# Side-chain substitutions in a minibinder against ribonuclease H

The binder covers a patch of ribonuclease H where exposed hydrophobic side chains on β-strands lie beside the end of the C-terminal helix, with charged residues around the rim.

Target sequence: MQEKIIVFTDGGSRGNPGPAGIGVYITDGSGQEIYREHKFLGIKTNNESEYLALNLALNYLKKELKKPTALVFKLDSKLVVEQMNKNWQIKEDRLRALAEKNWKLLSSLPHSTCEIKHIPRAENKVADMLANQAMDVAQI

Starting binder, 72 residues: QSARMRMMRPLFEMMLSKVRERAAERGGEEAGELLKVASRLEEEFKRAYEAGDDEAAEEPARELASLLAKLL

Structure prediction before any mutation:
Amino acid sequence: MQEKIIVFTDGGSRGNPGPAGIGVYITDGSGQEIYREHKFLGIKTNNESEYLALNLALNYLKKELKKPTALVFKLDSKLVVEQMNKNWQIKEDRLRALAEKNWKLLSSLPHSTCEIKHIPRAENKVADMLANQAMDVAQI
Amino acid sequence: QSARMRMMRPLFEMMLSKVRERAAERGGEEAGELLKVASRLEEEFKRAYEAGDDEAAEEPARELASLLAKLL
């Protein structure tokens, strides 16, 4: 049976730019939780936060994956999905630098297949909650 | 200073104030250790701020936010 890992990420900011947070939620193919994390980012745009959430997940996988694995990344950012799949041009320098870091990390992983998919926000509730938890520490 | 740095500074100062308040509530040796960490992060942020280095300033801010989250 081929090992499968499903990665949910979400990033956001309160203001654009503004105080920003990210969430990562990872399961196996059966939906059993493997990992969750959230992180405050400082001041970022919404799009930067979405890219950084993916970067956090990729760094975790780089550390933890030891054998070829089927990877499915699920994001509710259409822009990041389309840019990472190279369907859309990345004109903004900051976003392009982040995409390049993520492509390099992704290429270094032992994966048998890799999909990056857009999902509705309603299907990304755990990662959304984690991102909001990270931003809540910055409330005044 | 950049727009992001100008937004970060008051946020950092607010988090720093909250950490120091929570340290005072705990008292004793724990308060002392928390205050040492807070002071180190303040110095790191100040140096990054004076250098205009946004990325360097983000590191102590993230560490301070992580510390504050543990105290809430």
């Amino acid at each position: 049976m081929q090992e499968k890992i499903i990665v949910f990420t979400d990033g956001g900011s309160r203001g654009n730019p503004g105080p920003a947070g990210i969430g990562v939620y990872i399961t196996d193919g059966s939906g059993q939780e493997i990992y969750r994390e959230h992180k405050f980012l400082g001041i970022k745009t919404n799009n930067e936060s979405e890219y950084l959430a993916l970067n956090l997940a990729l760094n975790y996988l780089k550390k933890e994956l030891k054998k070829p694995t089927a990877l499915v990344f699920k994001l509710d950012s259409k822009l990041v999905v389309e840019q990472m799949n190279k369907n859309w041009q990345i004109k903004e320098d900051r976003l392009r630098a982040l995409a390049e870091k993520n492509w390099k990390l992704l290429s270094s992983l032992p994966h048998s297949t890799c999909e990056i998919k857009h999902i509705p926000r309603a299907e990304n509730k755990v990662a959304d909650m984690l991102a909001n938890q990270a931003m809540d520490v910055a409330q005044i | 200073q950049s727009a992001r740095m100008r937004m970060m500074r008051p946020l950092f100062e607010m988090m720093l104030s909250k950490v120091r308040e929570r340290a005072a509530e705990r008292g004793g040796e724990e308060a002392g250790e928390l205050l040492k960490v807070a002071s180190r992060l303040e110095e790191e942020f100040k140096r990054a701020y004076e250098a205009g280095d946004d990325e360097a300033a983000e590191e102590p801010a993230r560490e301070l936010a992580s510390l504050l989250a543990k105290l809430l």

From the binder's first helix, Met7, Met8, Leu11 and Met14 cover a stretch running from target Ile43 to Ala138, while Arg4 pairs with target Glu48. From its third helix, Arg62, Ala65 and Leu68 lie over target Phe40 and Val137, and Glu58 pairs with target Lys44.

All structures and changes in binding are computed, and none has been checked by experiment. Each mutant is compared with its parent, the best design up to that point.

## Isoleucine in place of Met8

With isoleucine in place of Met8, the binder is predicted to bind far less tightly. Methionine rests on target Gly42 and Ile43, whereas the mutant cannot be placed reliably. Isoleucine branches at its β-carbon, which may put bulk too near the helix backbone. Met8 stays.

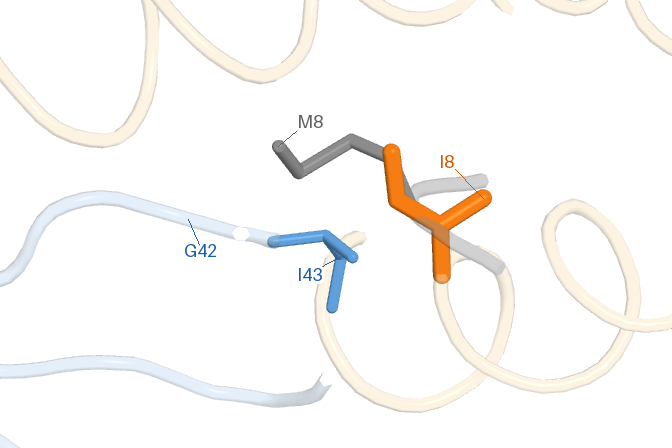
Isoleucine (orange) in place of binder Met8 (gray), with target Gly42 and Ile43 (blue). Dashes in these pictures mark polar contacts in a single prediction; the text goes by what most predictions agree on, which may be fewer bonds.

## Valine in place of Glu58

The mutant with valine in place of Glu58 has much lower predicted affinity than the parent. Valine cannot form the salt bridge to target Lys44, and no convincing bound arrangement emerges. The charge pair probably helps position the third helix, and Glu58 is retained.

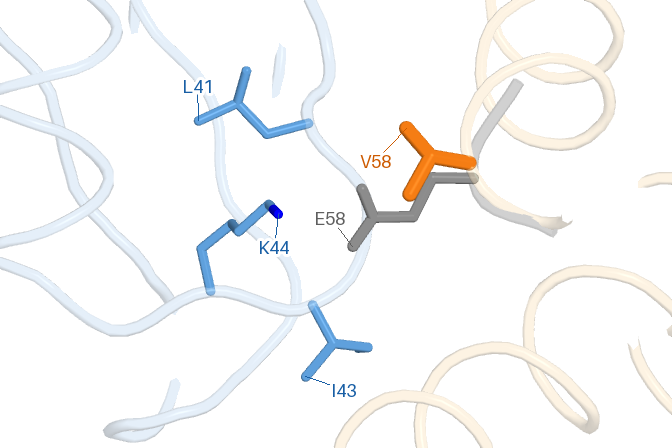
Valine in place of Glu58, overlaid on the parent's pose, with target Leu41, Ile43 and Lys44.

## Leucine in place of Met8

Engineered into the parent, leucine in place of Met8 tightens predicted binding. Leucine keeps the contact with target Ile43 but leaves Gly42. Binder Arg4 and Arg62 gain hydrogen bonds to the backbone of target Ile43 and Leu41, respectively, while binder Met7 loses target Pro17 and binder Leu11 loses target Phe40. Leucine suits a helix and may seat this one better against the strand. This mutant becomes the parent.

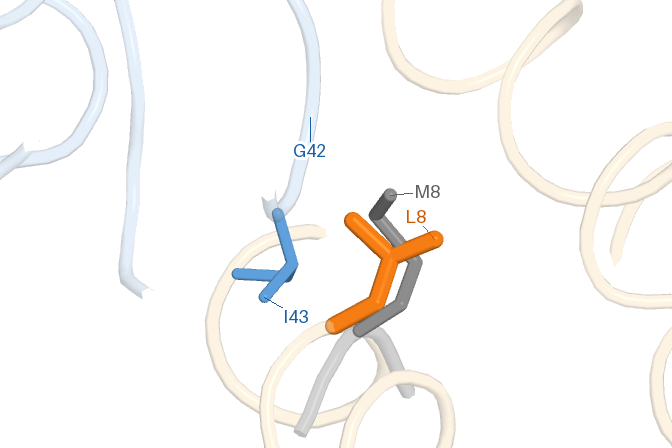
Leucine in place of Met8, with target Gly42 and Ile43.

## Threonine in place of Leu8

Carrying threonine in place of Leu8, the binder is expected to attach far less firmly. Leucine's packing against target Ile43 gives way to an uncertain complex. Threonine is smaller and more polar, but it shares β-branching with isoleucine, suggesting that shape matters here. Leu8 stays.

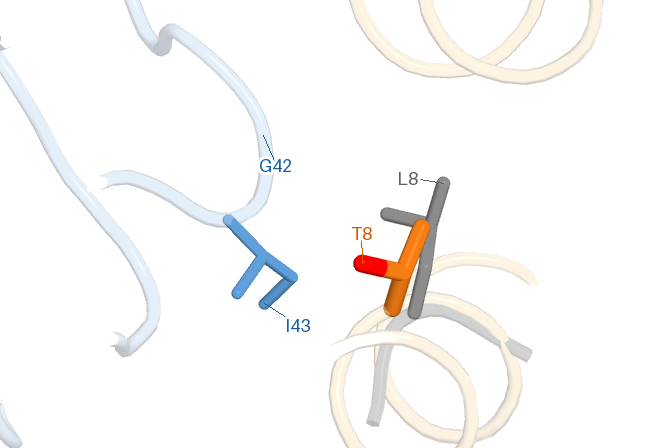
Threonine in place of Leu8, overlaid on the parent's pose, with target Gly42 and Ile43.

## Methionine in place of Glu58

With methionine in place of Glu58, the binder is predicted to hold the target much less tightly. Again target Lys44 loses its partner, and the binder has no dependable placement. Since a flexible, helix-friendly side chain fares badly too, the missing charge is the likely common cause. Glu58 remains.

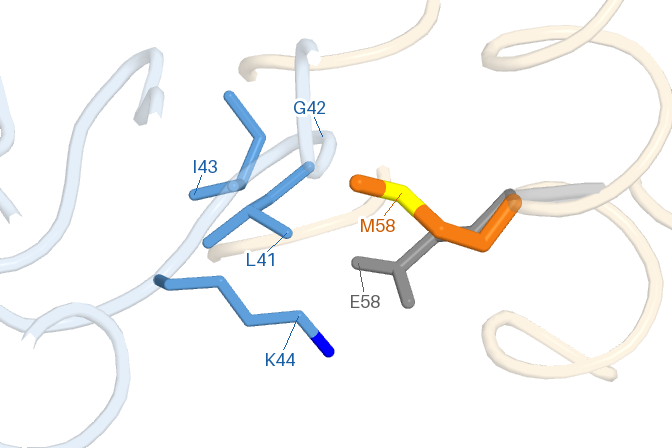
Methionine in place of Glu58, overlaid on the parent's pose, with target Leu41 through Lys44.

## Serine in place of Arg62

The mutant with serine in place of Arg62 shows a large increase in computed affinity. Arginine lies against target Phe40 and Leu41 and hydrogen-bonds to the Leu41 backbone, but brings its positive charge near target Lys44. Serine instead touches target Lys39 and hydrogen-bonds to the Phe40 backbone.

Elsewhere, binder Leu8 reaches target Phe40, binder Met15 meets target Ala138, and binder Glu59 forms a salt bridge with target Lys39. Removing bulk and repulsion plausibly lets both helices settle closer. Ser62 is carried forward.

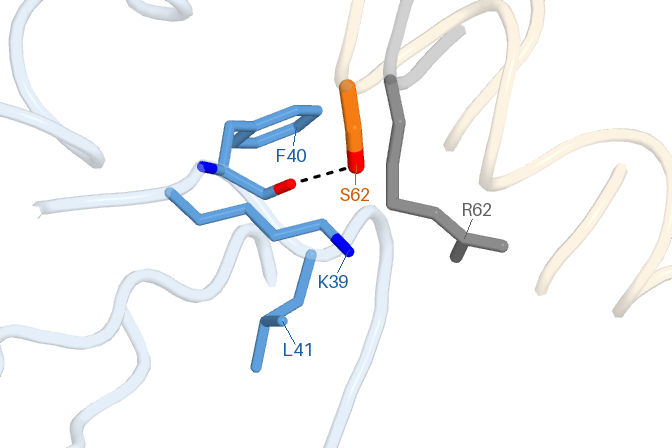
Serine in place of Arg62, with target Lys39, Phe40 and Leu41.

## Glutamine in place of Arg4

Introduced into the parent, glutamine in place of Arg4 greatly loosens predicted binding. Arginine lies against target Ile43, hydrogen-bonds to its backbone and pairs with target Glu48; the neutral mutant yields no trustworthy complex. These interactions apparently outweigh repulsion from nearby target Lys44 and Arg94. Arg4 stays.

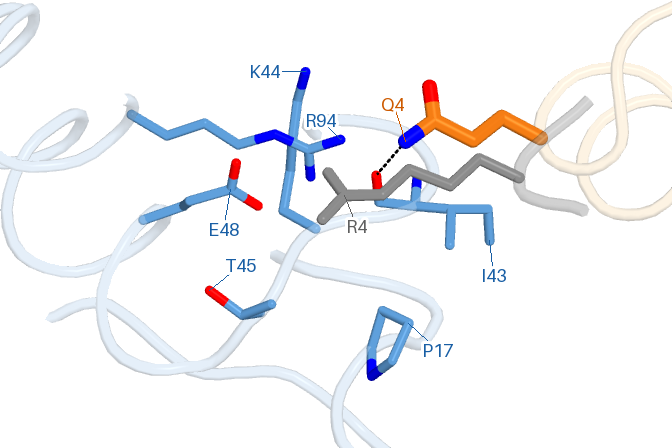
Glutamine in place of Arg4, with target Ile43, Lys44, Glu48 and Arg94.

## Leucine in place of Ala65

Carrying leucine in place of Ala65, the binder is expected to attach much less firmly. Leucine keeps alanine's contact with target Phe40 and adds Val137, and binder Leu11 also reaches that phenylalanine. However, binder Met14 and Met15 both lose target Ala138, and Met15 leaves target Phe40. The larger side chain may wedge the first helix away, and Ala65 is kept.

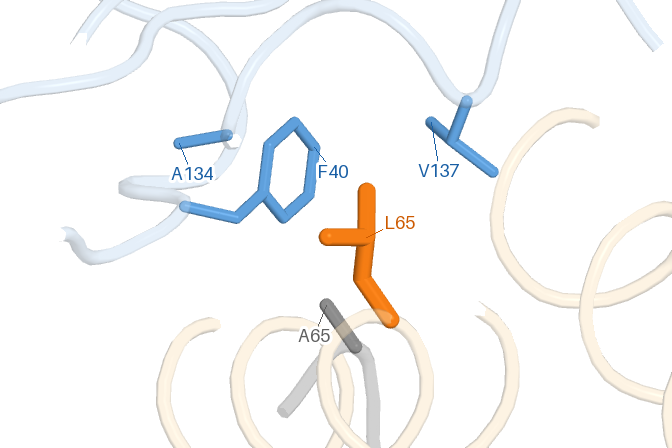
Leucine in place of Ala65, with target Phe40, Ala134 and Val137.

## Tyrosine in place of Glu59

With tyrosine in place of Glu59, the binder is predicted to bind less tightly. The salt bridge to target Lys39 disappears, and the ring finds no lasting contact in return, which probably accounts for the decline. Glu59 stays.

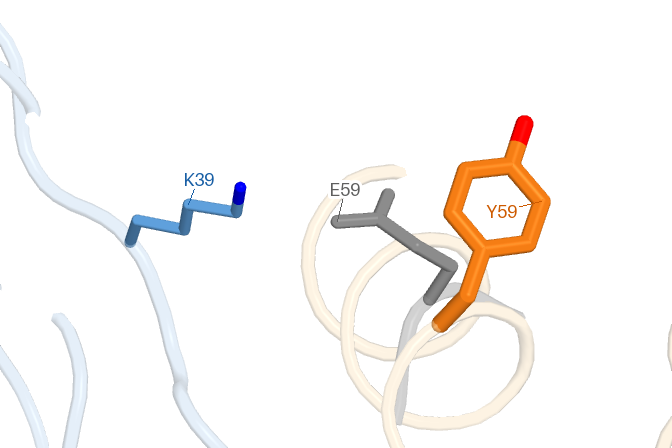
Tyrosine in place of Glu59, with target Lys39.

## Threonine in place of Lys18

The mutant with threonine in place of Lys18 has lower modelled affinity. Lysine only grazes target Gln139, as threonine does Ile140, but binder Met14 loses target Ala138. The cost may be indirect, through threonine's weaker preference for helices. Lys18 is retained.

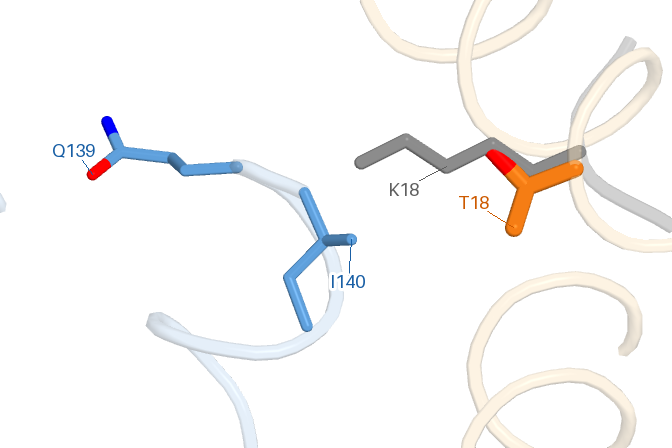
Threonine in place of Lys18, with target Gln139 and Ile140.

## Serine in place of Ala69

Engineered into the parent, serine in place of Ala69 roughly preserves predicted binding. Alanine brushes target Val137, and serine skims both that residue and target His38. Binder Lys18 gains a hydrogen bond to the backbone of target Ile140, without evident benefit. This edge seems to accept either small residue, and the parent is unchanged.

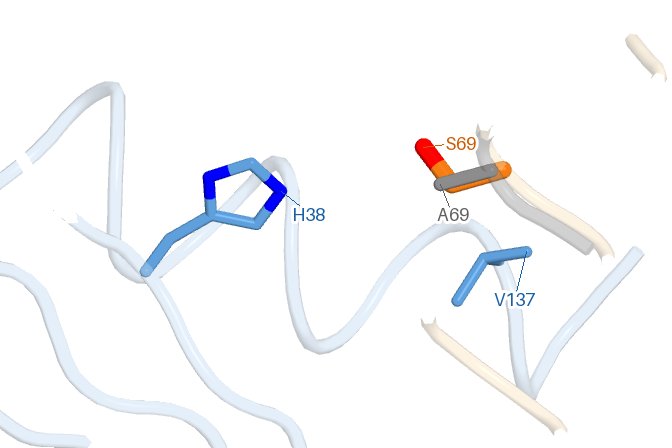
Serine in place of Ala69, with target His38 and Val137.

## Histidine in place of Arg4

Carrying histidine in place of Arg4, the binder is expected to attach far less firmly. Histidine meets target Pro17, giving up arginine's interactions with Ile43 and Glu48. The binder shifts: its Leu11 and Met15 move onto target Ile43, its Met7 moves off, and its Glu58 approaches the like-charged target Glu48. A shorter, mostly neutral side chain seems unable to hold the helix in register. Arg4 remains.

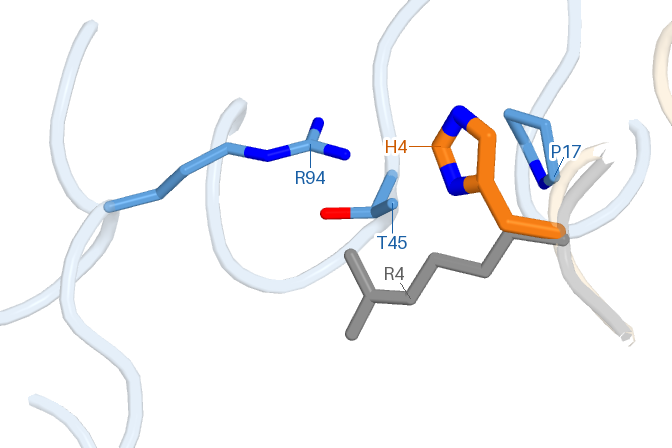
Histidine in place of Arg4, with the parent overlaid on the mutant's pose, near target Pro17, Thr45 and Arg94.

## Glutamate in place of Arg4

With glutamate in place of Arg4, predicted binding is far weaker. Glutamate still touches target Ile43 and forms a salt bridge with target Arg94, but the Glu48 pairing and backbone hydrogen bond are gone. Packing also rearranges, with binder Met15 leaving target Phe40 and Ala138. One salt bridge apparently cannot stand in for another, and the mutation is dropped.

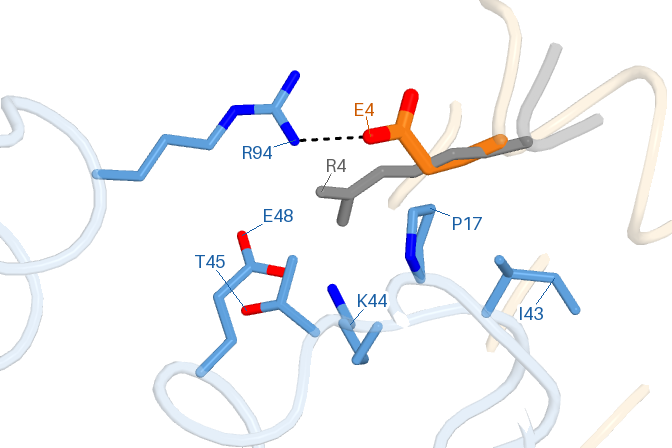
Glutamate in place of Arg4, with target Ile43, Glu48 and Arg94.

## Valine in place of Leu11

The mutant with valine in place of Leu11 has higher computed affinity than the parent. Leucine contacts target Pro19 and Ile140, whereas valine sits against target Ala138. Binder Leu8 gains target Gly42, although binder Glu59 loses its bridge to target Lys39. The shorter side chain may allow a closer fit, so β-branching need not be costly everywhere on this helix. Val11 joins the parent.

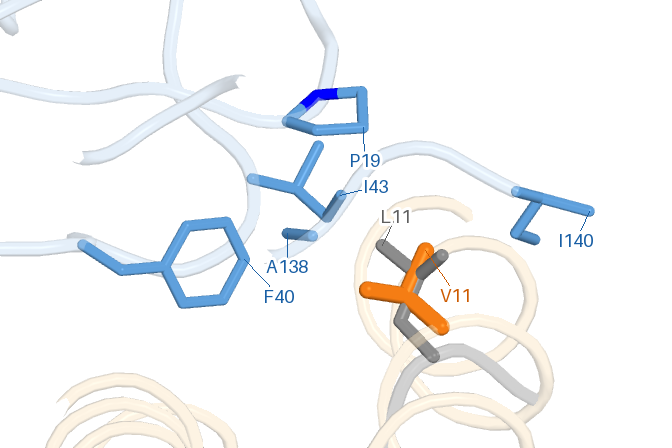
Valine in place of Leu11, with target Pro19, Ala138 and Ile140.

## Arginine in place of Met14

Introduced into the parent, arginine in place of Met14 leaves predicted binding about the same. Methionine lies against target Ala138 and Ile140, while arginine scarcely reaches Ala138. The contacts do not explain why this loss is tolerated. Met14 stays.

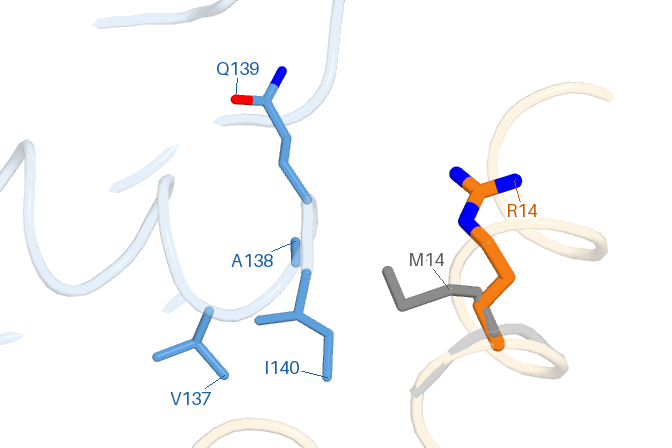
Arginine in place of Met14, with target Val137 through Ile140.

## Tyrosine in place of Arg4

Carrying tyrosine in place of Arg4, the binder is expected to attach much less firmly. The ring still rests on target Ile43 but supplies neither the backbone hydrogen bond nor the bridge to target Glu48, and binder Leu8 loses target Gly42. Packing alone appears insufficient here. Arg4 is kept.

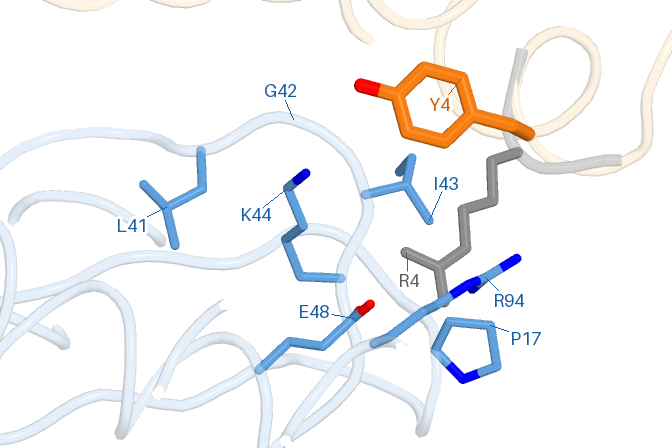
Tyrosine in place of Arg4, with target Gly42, Ile43 and Glu48.

## Leu8, Val11 and Ser62 together

The best design has leucine in place of Met8, valine in place of Leu11 and serine in place of Arg62. Its interface is modelled with confidence, and it is predicted to bind far more tightly than the starting binder.

Final sequence: QSARMRMLRPVFEMMLSKVRERAAERGGEEAGELLKVASRLEEEFKRAYEAGDDEAAEEPASELASLLAKLL

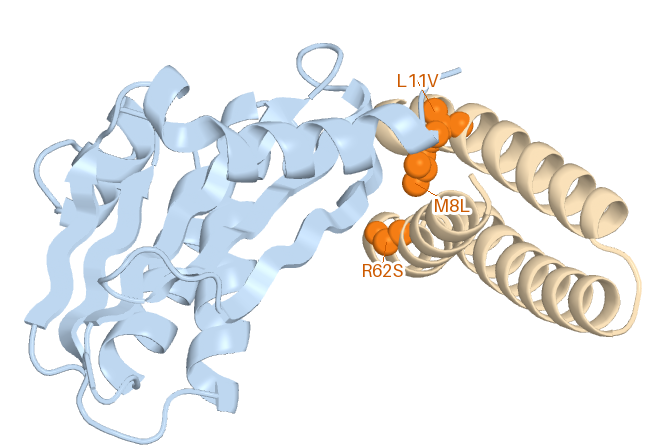
The whole final complex, with the target pale blue, the binder pale orange and side chains that differ from the start as orange spheres.

The predictions favor a hydrophobic face held by specific charge pairs: arginine at binder position 4 for target Glu48 and the Ile43 backbone, and glutamate at binder position 58 for target Lys44. On that face, they prefer leucine at position 8, over target Phe40, Gly42 and Ile43, and compact valine at position 11, against target Ala138. Opposite target Phe40 they favor small residues, a hydrogen-bonding serine at position 62 and alanine at 65. Binder Met7, Met15 and Leu68 add packing but were not varied, while positions 14 and 69 each tolerate the alternative tried.

The same predictions argue against replacing binder Arg4 or Glu58, β-branching at position 8, and bulk at 62 or 65. Tyrosine at 59 and threonine at 18 are also disfavored, though less strongly.